Binder mutations at the surface of a DinB-like protein

A binding site that mixes nonpolar and charged side chains poses a chemical problem: a binder must displace water from the former without leaving the latter buried and unpaired. The target here, an actinomycete DinB-like domain-containing protein, offered such a site across several helices and loops. Every structure and every statement about binding below comes from computational prediction, not measurement.

Target sequence: MADMIVPDPVTRDILAAFENVRYQLFGRLEGLTDAEYHWEPVGDCIGIRPGDDGLFRVATLFPESSPEAPDPVTTIAWRIWHIGNLCLRGYVIYLFDDVPDYGDRDVWPGTAKEGIQALAEDWEHFISRIAALGDKRLLAPIGMGPGGWADETYLKLALHALKEVTHHGGEIGLLRDLYLREGV

Starting 63-residue minibinder: GRRKLERHEMVMLFYPLMKAFRKGEDLKEVIADFLGTDDPEEIEDWLEYFENMTMDDFFEINR

Predicted structure:
Amino acid sequence: MADMIVPDPVTRDILAAFENVRYQLFGRLEGLTDAEYHWEPVGDCIGIRPGDDGLFRVATLFPESSPEAPDPVTTIAWRIWHIGNLCLRGYVIYLFDDVPDYGDRDVWPGTAKEGIQALAEDWEHFISRIAALGDKRLLAPIGMGPGGWADETYLKLALHALKEVTHHGGEIGLLRDLYLREGV
Amino acid sequence: GRRKLERHEMVMLFYPLMKAFRKGEDLKEVIADFLGTDDPEEIEDWLEYFENMTMDDFFEINR
Repeated sequence: MADMIVPDPVTRDILAAFENVRYQLFGRLEGLTDAEYHWEPVGDCIGIRPGDDGLFRVATLFPESSPEAPDPVTTIAWRIWHIGNLCLRGYVIYLFDDVPDYGDRDVWPGTAKEGIQALAEDWEHFISRIAALGDKRLLAPIGMGPGGWADETYLKLALHALKEVTHHGGEIGLLRDLYLREGV
Repeated sequence: GRRKLERHEMVMLFYPLMKAFRKGEDLKEVIADFLGTDDPEEIEDWLEYFENMTMDDFFEINR
């Protein structure tokens, strides 16, 4: 009857899915150069660019556009920032206590090596918090937030983060393939 | 009226708003500081949007 207790199988499977994506994505990022990191395949790209103080930040947004206009193209650097800072780090800061001191949220590394390292750190910070929840808390309401957020689960949040890193990870890989094949 | 923000700008506003919400701090001040505005209609419009934003709405913004 109780010959085996499988601790936290939902948490385990989510963490395994994240590890599989991490392995694939960081494999695709191996050897990424700064030129690839900042490559703008079309005009009017959104990227991570140096400000007047020399620190790299999300670029100034385009002027008002039509709701029907396609989303702007973004660089590999921007997509790494999006999944690392805006998604994984944001969820750590937003929904957990005892968060790391991240400093200025607007600043992101201007080099491929440092950007990849920042993503790896944001990844570890998020994963460690999901792992610490366990199935009981993962499947429970977050218990905080406006607009009905308090009734949503940490599982729903983790699944969104998994989708984000998977989806944008594929885009990053494709952008790199295009750069390398087109000889830019 | 409310000026248009790109999706990632909205997320960058919503995170400090949620942090202030958790601490019981002044949400209108966070909005005003982020946007650089003192227009009470603009501030109230963003506050109402934040207070009614579901998690699915946020996921669509932060895609």

A script mutated the running best, initially the starting sequence, and each design was compared with it. Mutated residues belong to the binder, and the partners they touch belong to the target.

Design 1 combined Y15V and F59M. Tyr15, in the binder's first helix, had hydrogen-bonded to the Leu86 backbone and lain against Gly90 and Tyr94, while Phe59, in the fourth, met Lys156, Leu157 and His160. When both mutations were introduced, predicted binding was essentially unchanged, and neither was kept. Val15 lost the hydrogen bond but reached Ile93, and Met59 retained the same partners, suggesting that neither ring was indispensable.

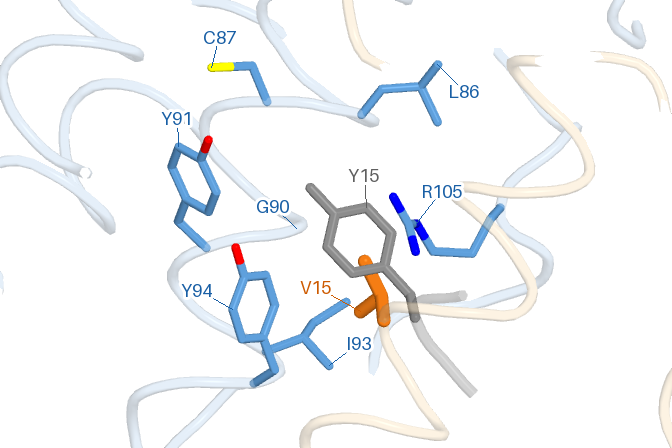
Y15V near target Leu86, Gly90 and Tyr94, with the old side chain gray, the new one orange and target residues blue. Dashes in these pictures mark polar contacts in a single prediction; only those that persist from model to model count as bonds in the text.

Design 2 carried E9R, E51S and F59E. Glu9 had grazed Leu61, Glu51 had shared a backbone hydrogen bond with Gly147, and Phe59 had rested on Leu157 and its neighbors. The computed verdict was strongly detrimental. Arg9 skimmed Thr60 and Ser51 kept the backbone bond. Glu59 paired with Lys163 but left Lys156 and Leu157, so a salt bridge may have been poor compensation for nonpolar packing.

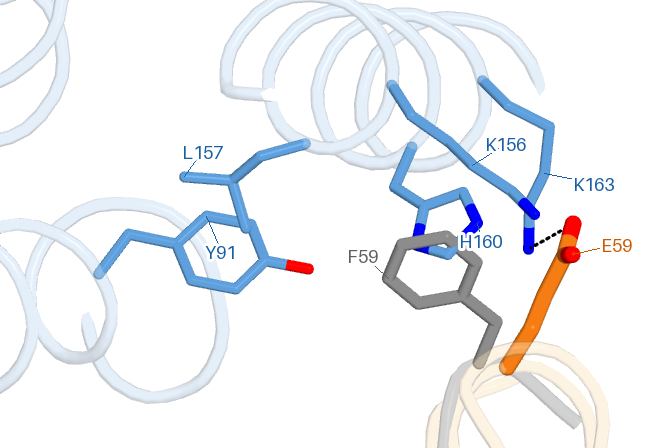
F59E near target Leu157, His160 and Lys163.

Design 3 introduced V11L and M18N, where Val11 had touched Leu86 and Met18 had lain among Tyr94, Pro146 and Trp149. Modelling suggested much poorer binding, and no reliable complex emerged. A polar amide plausibly suited those rings badly, although the larger Leu11 could also have contributed.

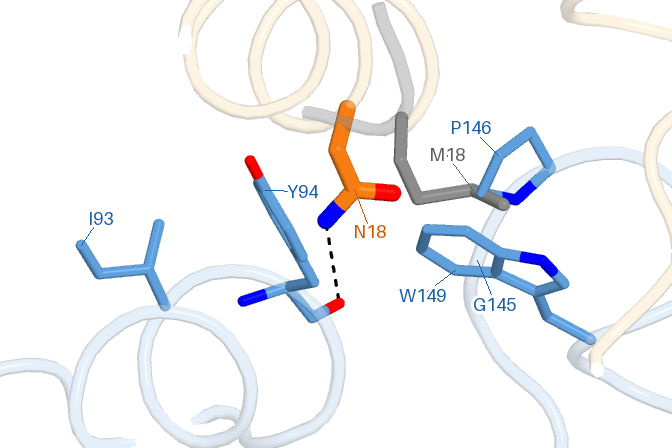
M18N near target Tyr94, Pro146 and Trp149.

Design 4 combined F50Y, T54V and R63M. Phe50 had rested on Pro146, Thr54 had brushed Gly147 and Trp149, and the terminal Arg63 had formed a salt bridge with Asp71. Under these mutations, predicted affinity fell sharply. The binder could not be placed with confidence, leaving the loss of that charge pair as only one possible cause.

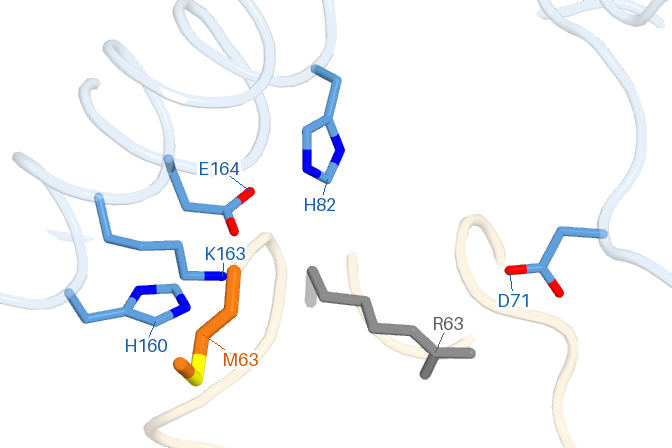
R63M, laid onto the earlier design's pose, near target Asp71 and Lys163.

Design 5 paired R7L with F50Y, replacing the other partner of Asp71 and the ring on Pro146. With these in the running best, modelled binding weakened. Leu7 found no stable partner and Tyr50 only grazed the proline. The missing salt bridge was a likely cost, since leucine cannot pair with a carboxylate.

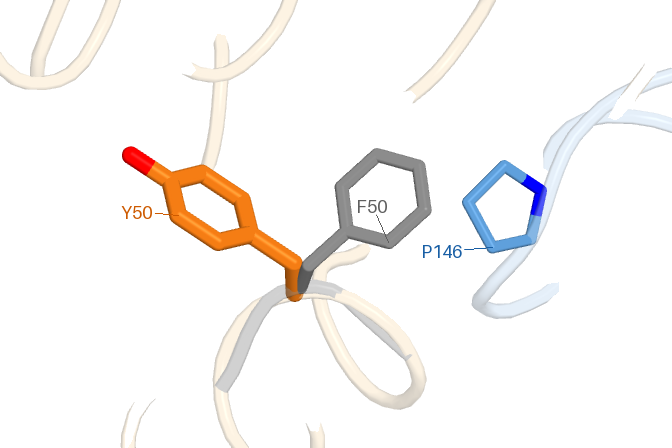
F50Y near target Pro146.

Design 6 carried F21P, F59E and R63K. Phe21 had covered Gly145 and Pro146, Phe59 had met Leu157, and Arg63 had paired with Asp71. The variant was predicted to be severely detrimental and yielded no dependable model of the complex. Proline lacks the backbone hydrogen that a helix needs and may have distorted the first helix, compounding any penalty from Glu59.

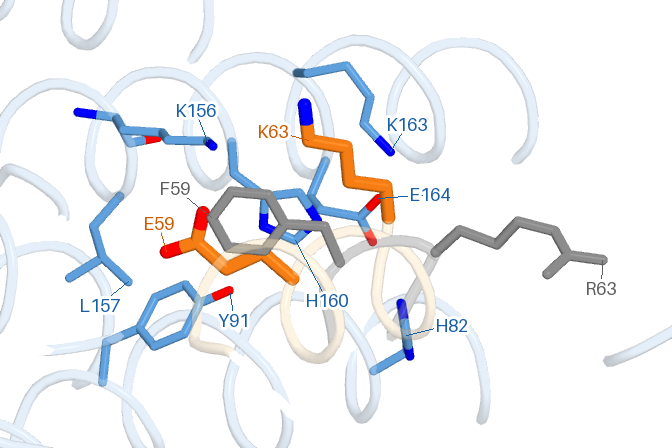
R63K and F59E, laid onto the earlier design's pose, near target Leu157, His160 and Lys163.

Design 7 introduced K4I and N62W. Lys4 had no lasting contact, while Asn62 sat loosely among His82, Leu86, Cys87, Tyr91, His160 and Glu164. The calculation pointed to far poorer binding. Ile4 stayed free, and Trp62 touched Leu86 and Cys87 and hydrogen-bonded to His82 and the Leu86 backbone. The binder's His8 lost Val58, however, so the bulky indole may have disturbed the fit elsewhere.

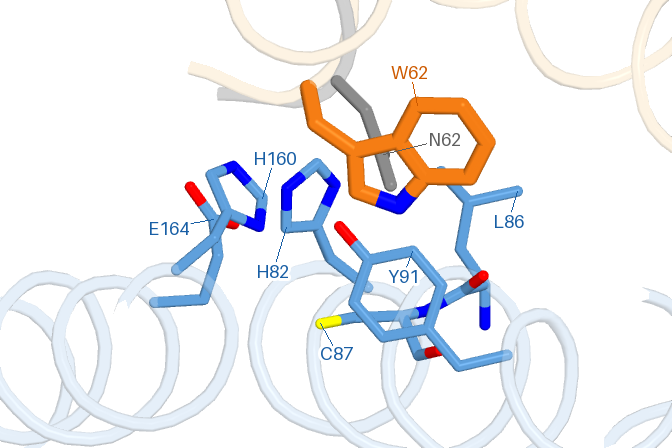
N62W near target His82, Leu86 and Cys87.

Design 8 combined M12E and D56K. Met12 had contacted Leu86, Arg105 and Asp106, and Asp56 had paired with Lys156 while lying near Glu152. Expected affinity dropped steeply, and the binding mode became uncertain. Lys56 may have repelled its former partner, and Glu12 may have sat badly beside Leu86 and Asp106.

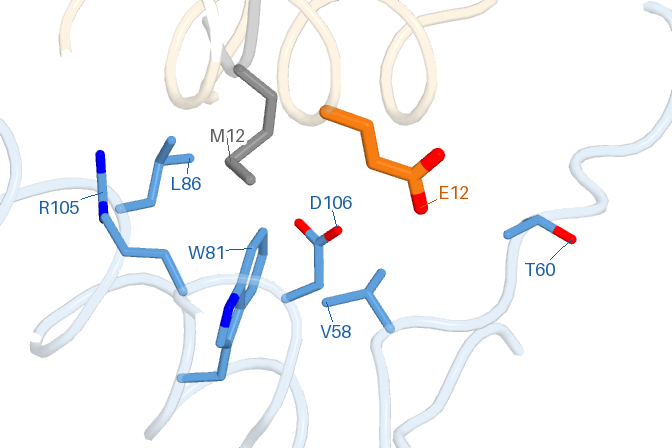
M12E near target Leu86, Arg105 and Asp106.

Design 9 carried K4L, R22H and E51K. Lys4 had been free, Arg22 had engaged Asp97, Met144 and the Tyr94 backbone, and Glu51 had bonded to Gly147. Their introduction left predicted binding about the same, and they were not retained. Leu4 grazed Pro63, His22 kept only Met144, and Lys51 lost the backbone bond. These polar links were apparently dispensable, or were offset by new packing between the binder's Lys19 and target Tyr94.

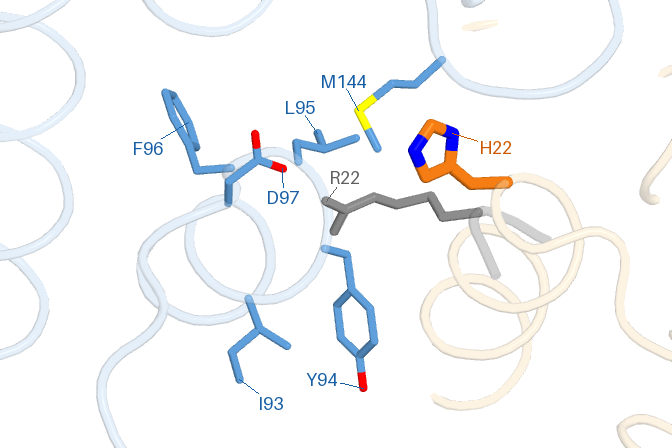
R22H near target Tyr94, Asp97 and Met144.

Design 10 paired F50I with R63E, altering the contacts with Pro146 and Asp71. The computed verdict was detrimental. Ile50 scarcely reached the proline, and Glu63 turned to Lys163. The new salt bridge apparently did not make up for what the two positions had lost.

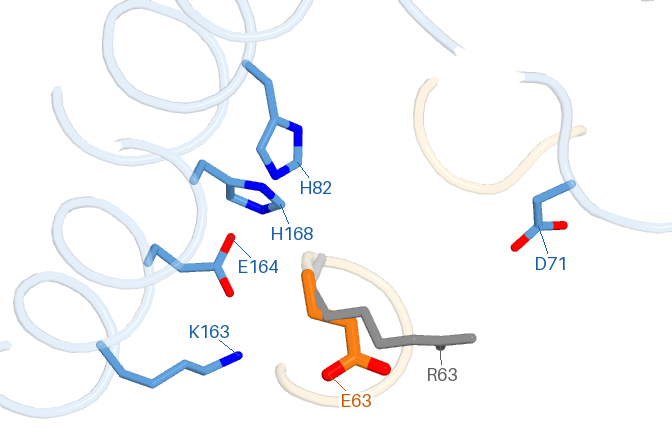
R63E near target Asp71 and Lys163.

Design 11 introduced E9Q and N62L, replacing the light contact with Leu61 and the loosely held asparagine near Tyr91 and His160. Modelling suggested better binding, and this design became the running best. Gln9 lay lightly against Thr60 and Phe62. Leu62 packed against Leu86, Cys87, Tyr91 and His160, and its backbone bonded to His82. Leucine probably filled this pocket without the bulk of tryptophan, although its effect was not separated from that of Gln9.

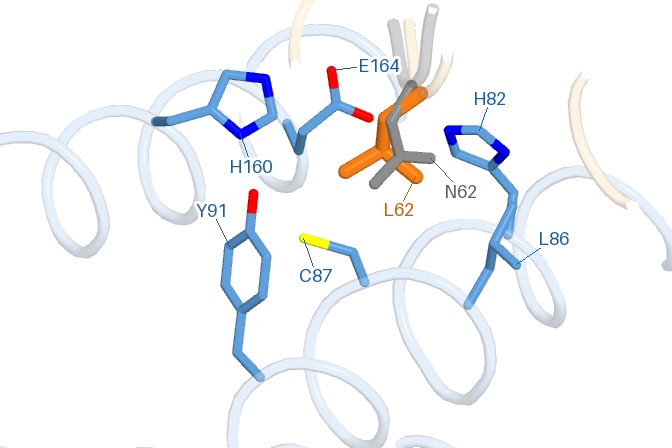
N62L near target Leu86, Cys87, Tyr91 and His160.

Design 12 combined E6A, M18I and F50Y. Glu6 had contacted the loop from Thr60 to Phe62, partly through backbone hydrogen bonds, while Met18 had met Tyr94, Pro146 and Trp149, and Phe50 had met Pro146. Predicted affinity rose, and all three mutations were carried forward. Ala6 kept Phe62, Tyr50 rested on Pro146, and Ile18 lay against Leu95, Gly145 and Trp149. The branched side chain may have fitted that hollow better, but credit could not be apportioned. Tyr50 was evidently tolerable despite its earlier company.

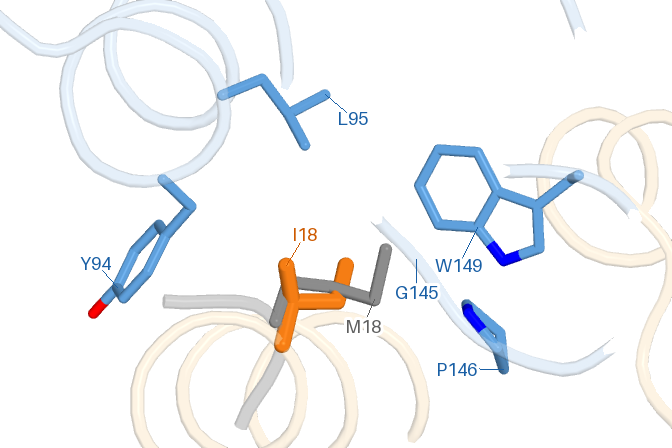
M18I near target Leu95, Gly145 and Trp149.

Design 13 carried A6F and Y15I. Ala6 had touched Phe62, and Tyr15 had bonded to the Leu86 backbone while covering Gly90, Tyr91 and Tyr94. With both introduced, modelled binding weakened greatly. The new phenylalanine moved to Ile46 and Pro72, and Ile15 held only Ile93. Because valine had been tolerated at position 15, the lost hydrogen bond alone seemed an insufficient explanation, and bulk at position 6 may have mattered.

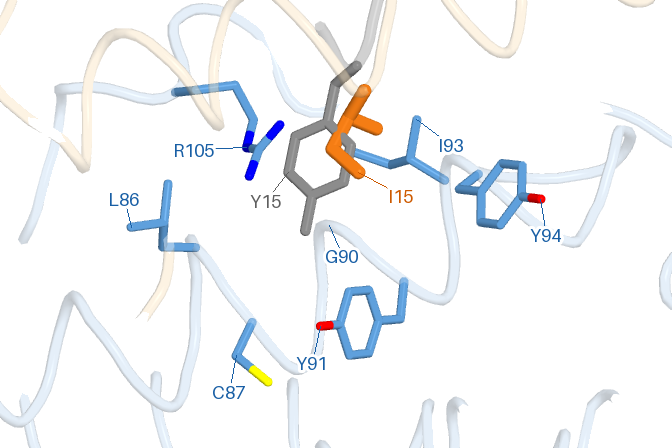
Y15I near target Leu86, Ile93 and Tyr94.

Design 14 introduced R7K, H8R and I18F. Arg7 had paired with Asp71, His8 had lain against Val58, Phe62 and Trp81, and Ile18 had reached Leu95. The predicted effect was highly detrimental. Phe18 spread across Tyr94, Trp149 and the intervening loop at Met144 to Pro146, but Lys7 had no consistent partner and Arg8 merely brushed Asp71. Detachment at this end of the helix probably outweighed any gain.

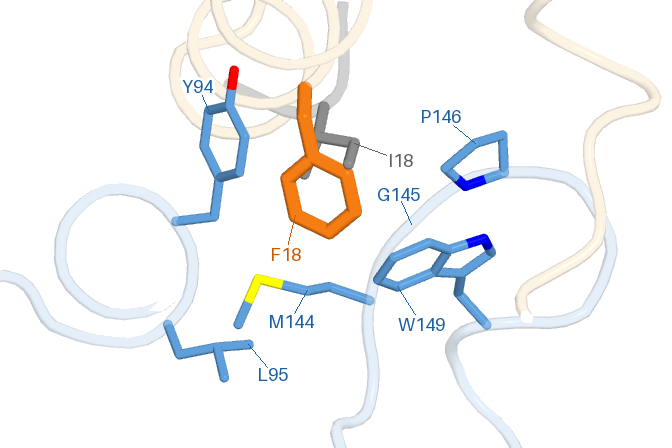
I18F near target Tyr94, Met144 and Trp149.

Design 15 paired V11A with E51M, where Val11 had met Leu86 and Glu51 had bonded to Gly147. The calculation indicated poorer binding. Met51 kept the backbone bond and added Pro146, whereas Ala11 hardly reached Leu86, making the shortened side chain the likelier cause.

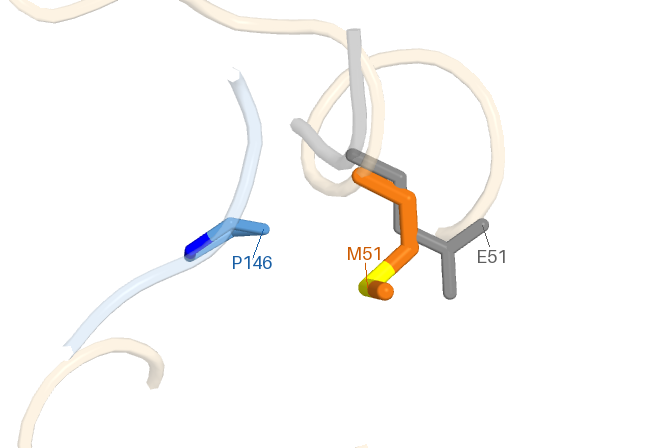
E51M near target Pro146.

Design 16 combined I18E, F58T and L62F. Ile18 had contacted Leu95, Gly145 and Trp149, Phe58 had skimmed Tyr91, and Leu62 had met Tyr91, His160 and Glu164. Computed affinity fell markedly, with no trustworthy placement of the binder. A buried charge at position 18 and crowding at position 62 were both plausible reasons.

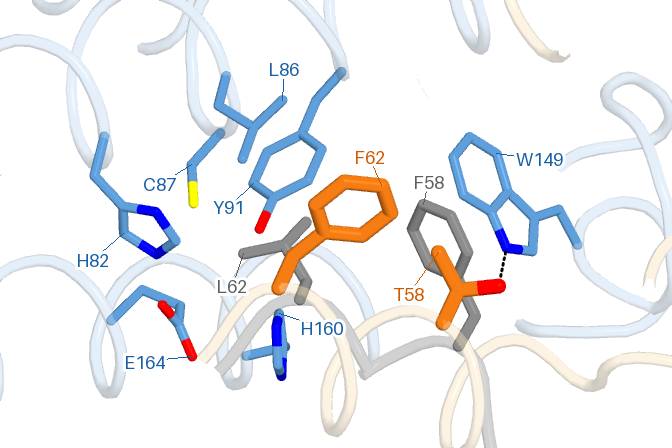
L62F and F58T near target Tyr91, Trp149 and His160.

Design 17 carried K19W and M55I. Lys19 had lain on Tyr94, and Met55 had touched Ile142, Trp149, Glu152 and Lys156. These mutations greatly weakened predicted binding, and the binder shifted. Trp19 reached Ile93, Tyr102 and Arg105, while Ile55 lost Ile142. The binder's His8 left target Trp81 and its Tyr15 lost the hydrogen bond, suggesting that the indole had displaced the first helix.

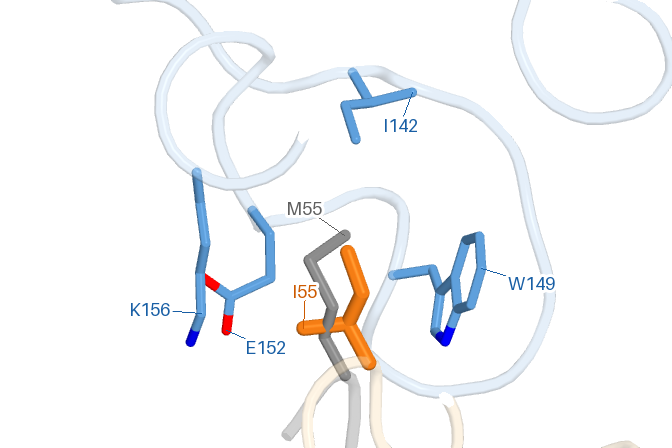
M55I near target Ile142, Trp149 and Lys156.

The best overall was design 12, carrying E6A, E9Q, M18I, F50Y and N62L. Its interface was modelled with confidence, and it was predicted to bind far better than the start.

Final sequence: GRRKLARHQMVMLFYPLIKAFRKGEDLKEVIADFLGTDDPEEIEDWLEYYENMTMDDFFEILR

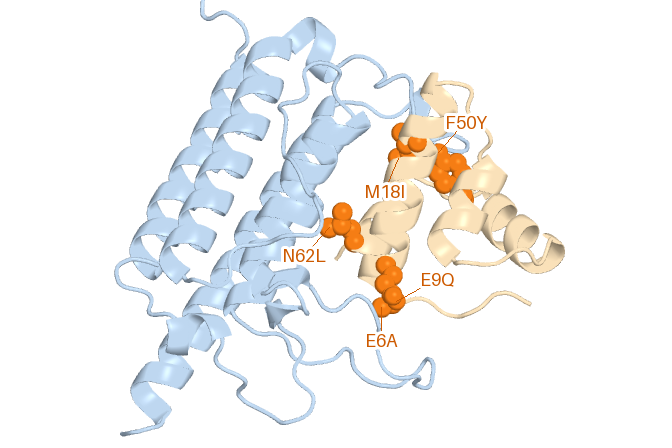
The final complex, with the target pale blue, the binder pale orange and side chains that differ from the start as orange spheres.

Although no mutation was tested alone, the predictions favored medium-sized nonpolar side chains on the binder: isoleucine at 18 against Leu95 and Trp149, leucine at 62 against Tyr91 and His160, valine at 11 against Leu86, methionine at 55 beside Trp149, and phenylalanine or methionine at 59 against Leu157. They also favored His8 beside Trp81, an aromatic ring at 50 on Pro146, arginines at 7 and 63 facing Asp71, and Asp56 facing Lys156. Position 15 accepted tyrosine or valine, and positions 22 and 51 appeared permissive. The predictions disfavored designs with polar or acidic residues at 12, 18 or 59, reversed charges at 56 or 63, proline at 21, or large aromatic rings at 6, 19 or 62.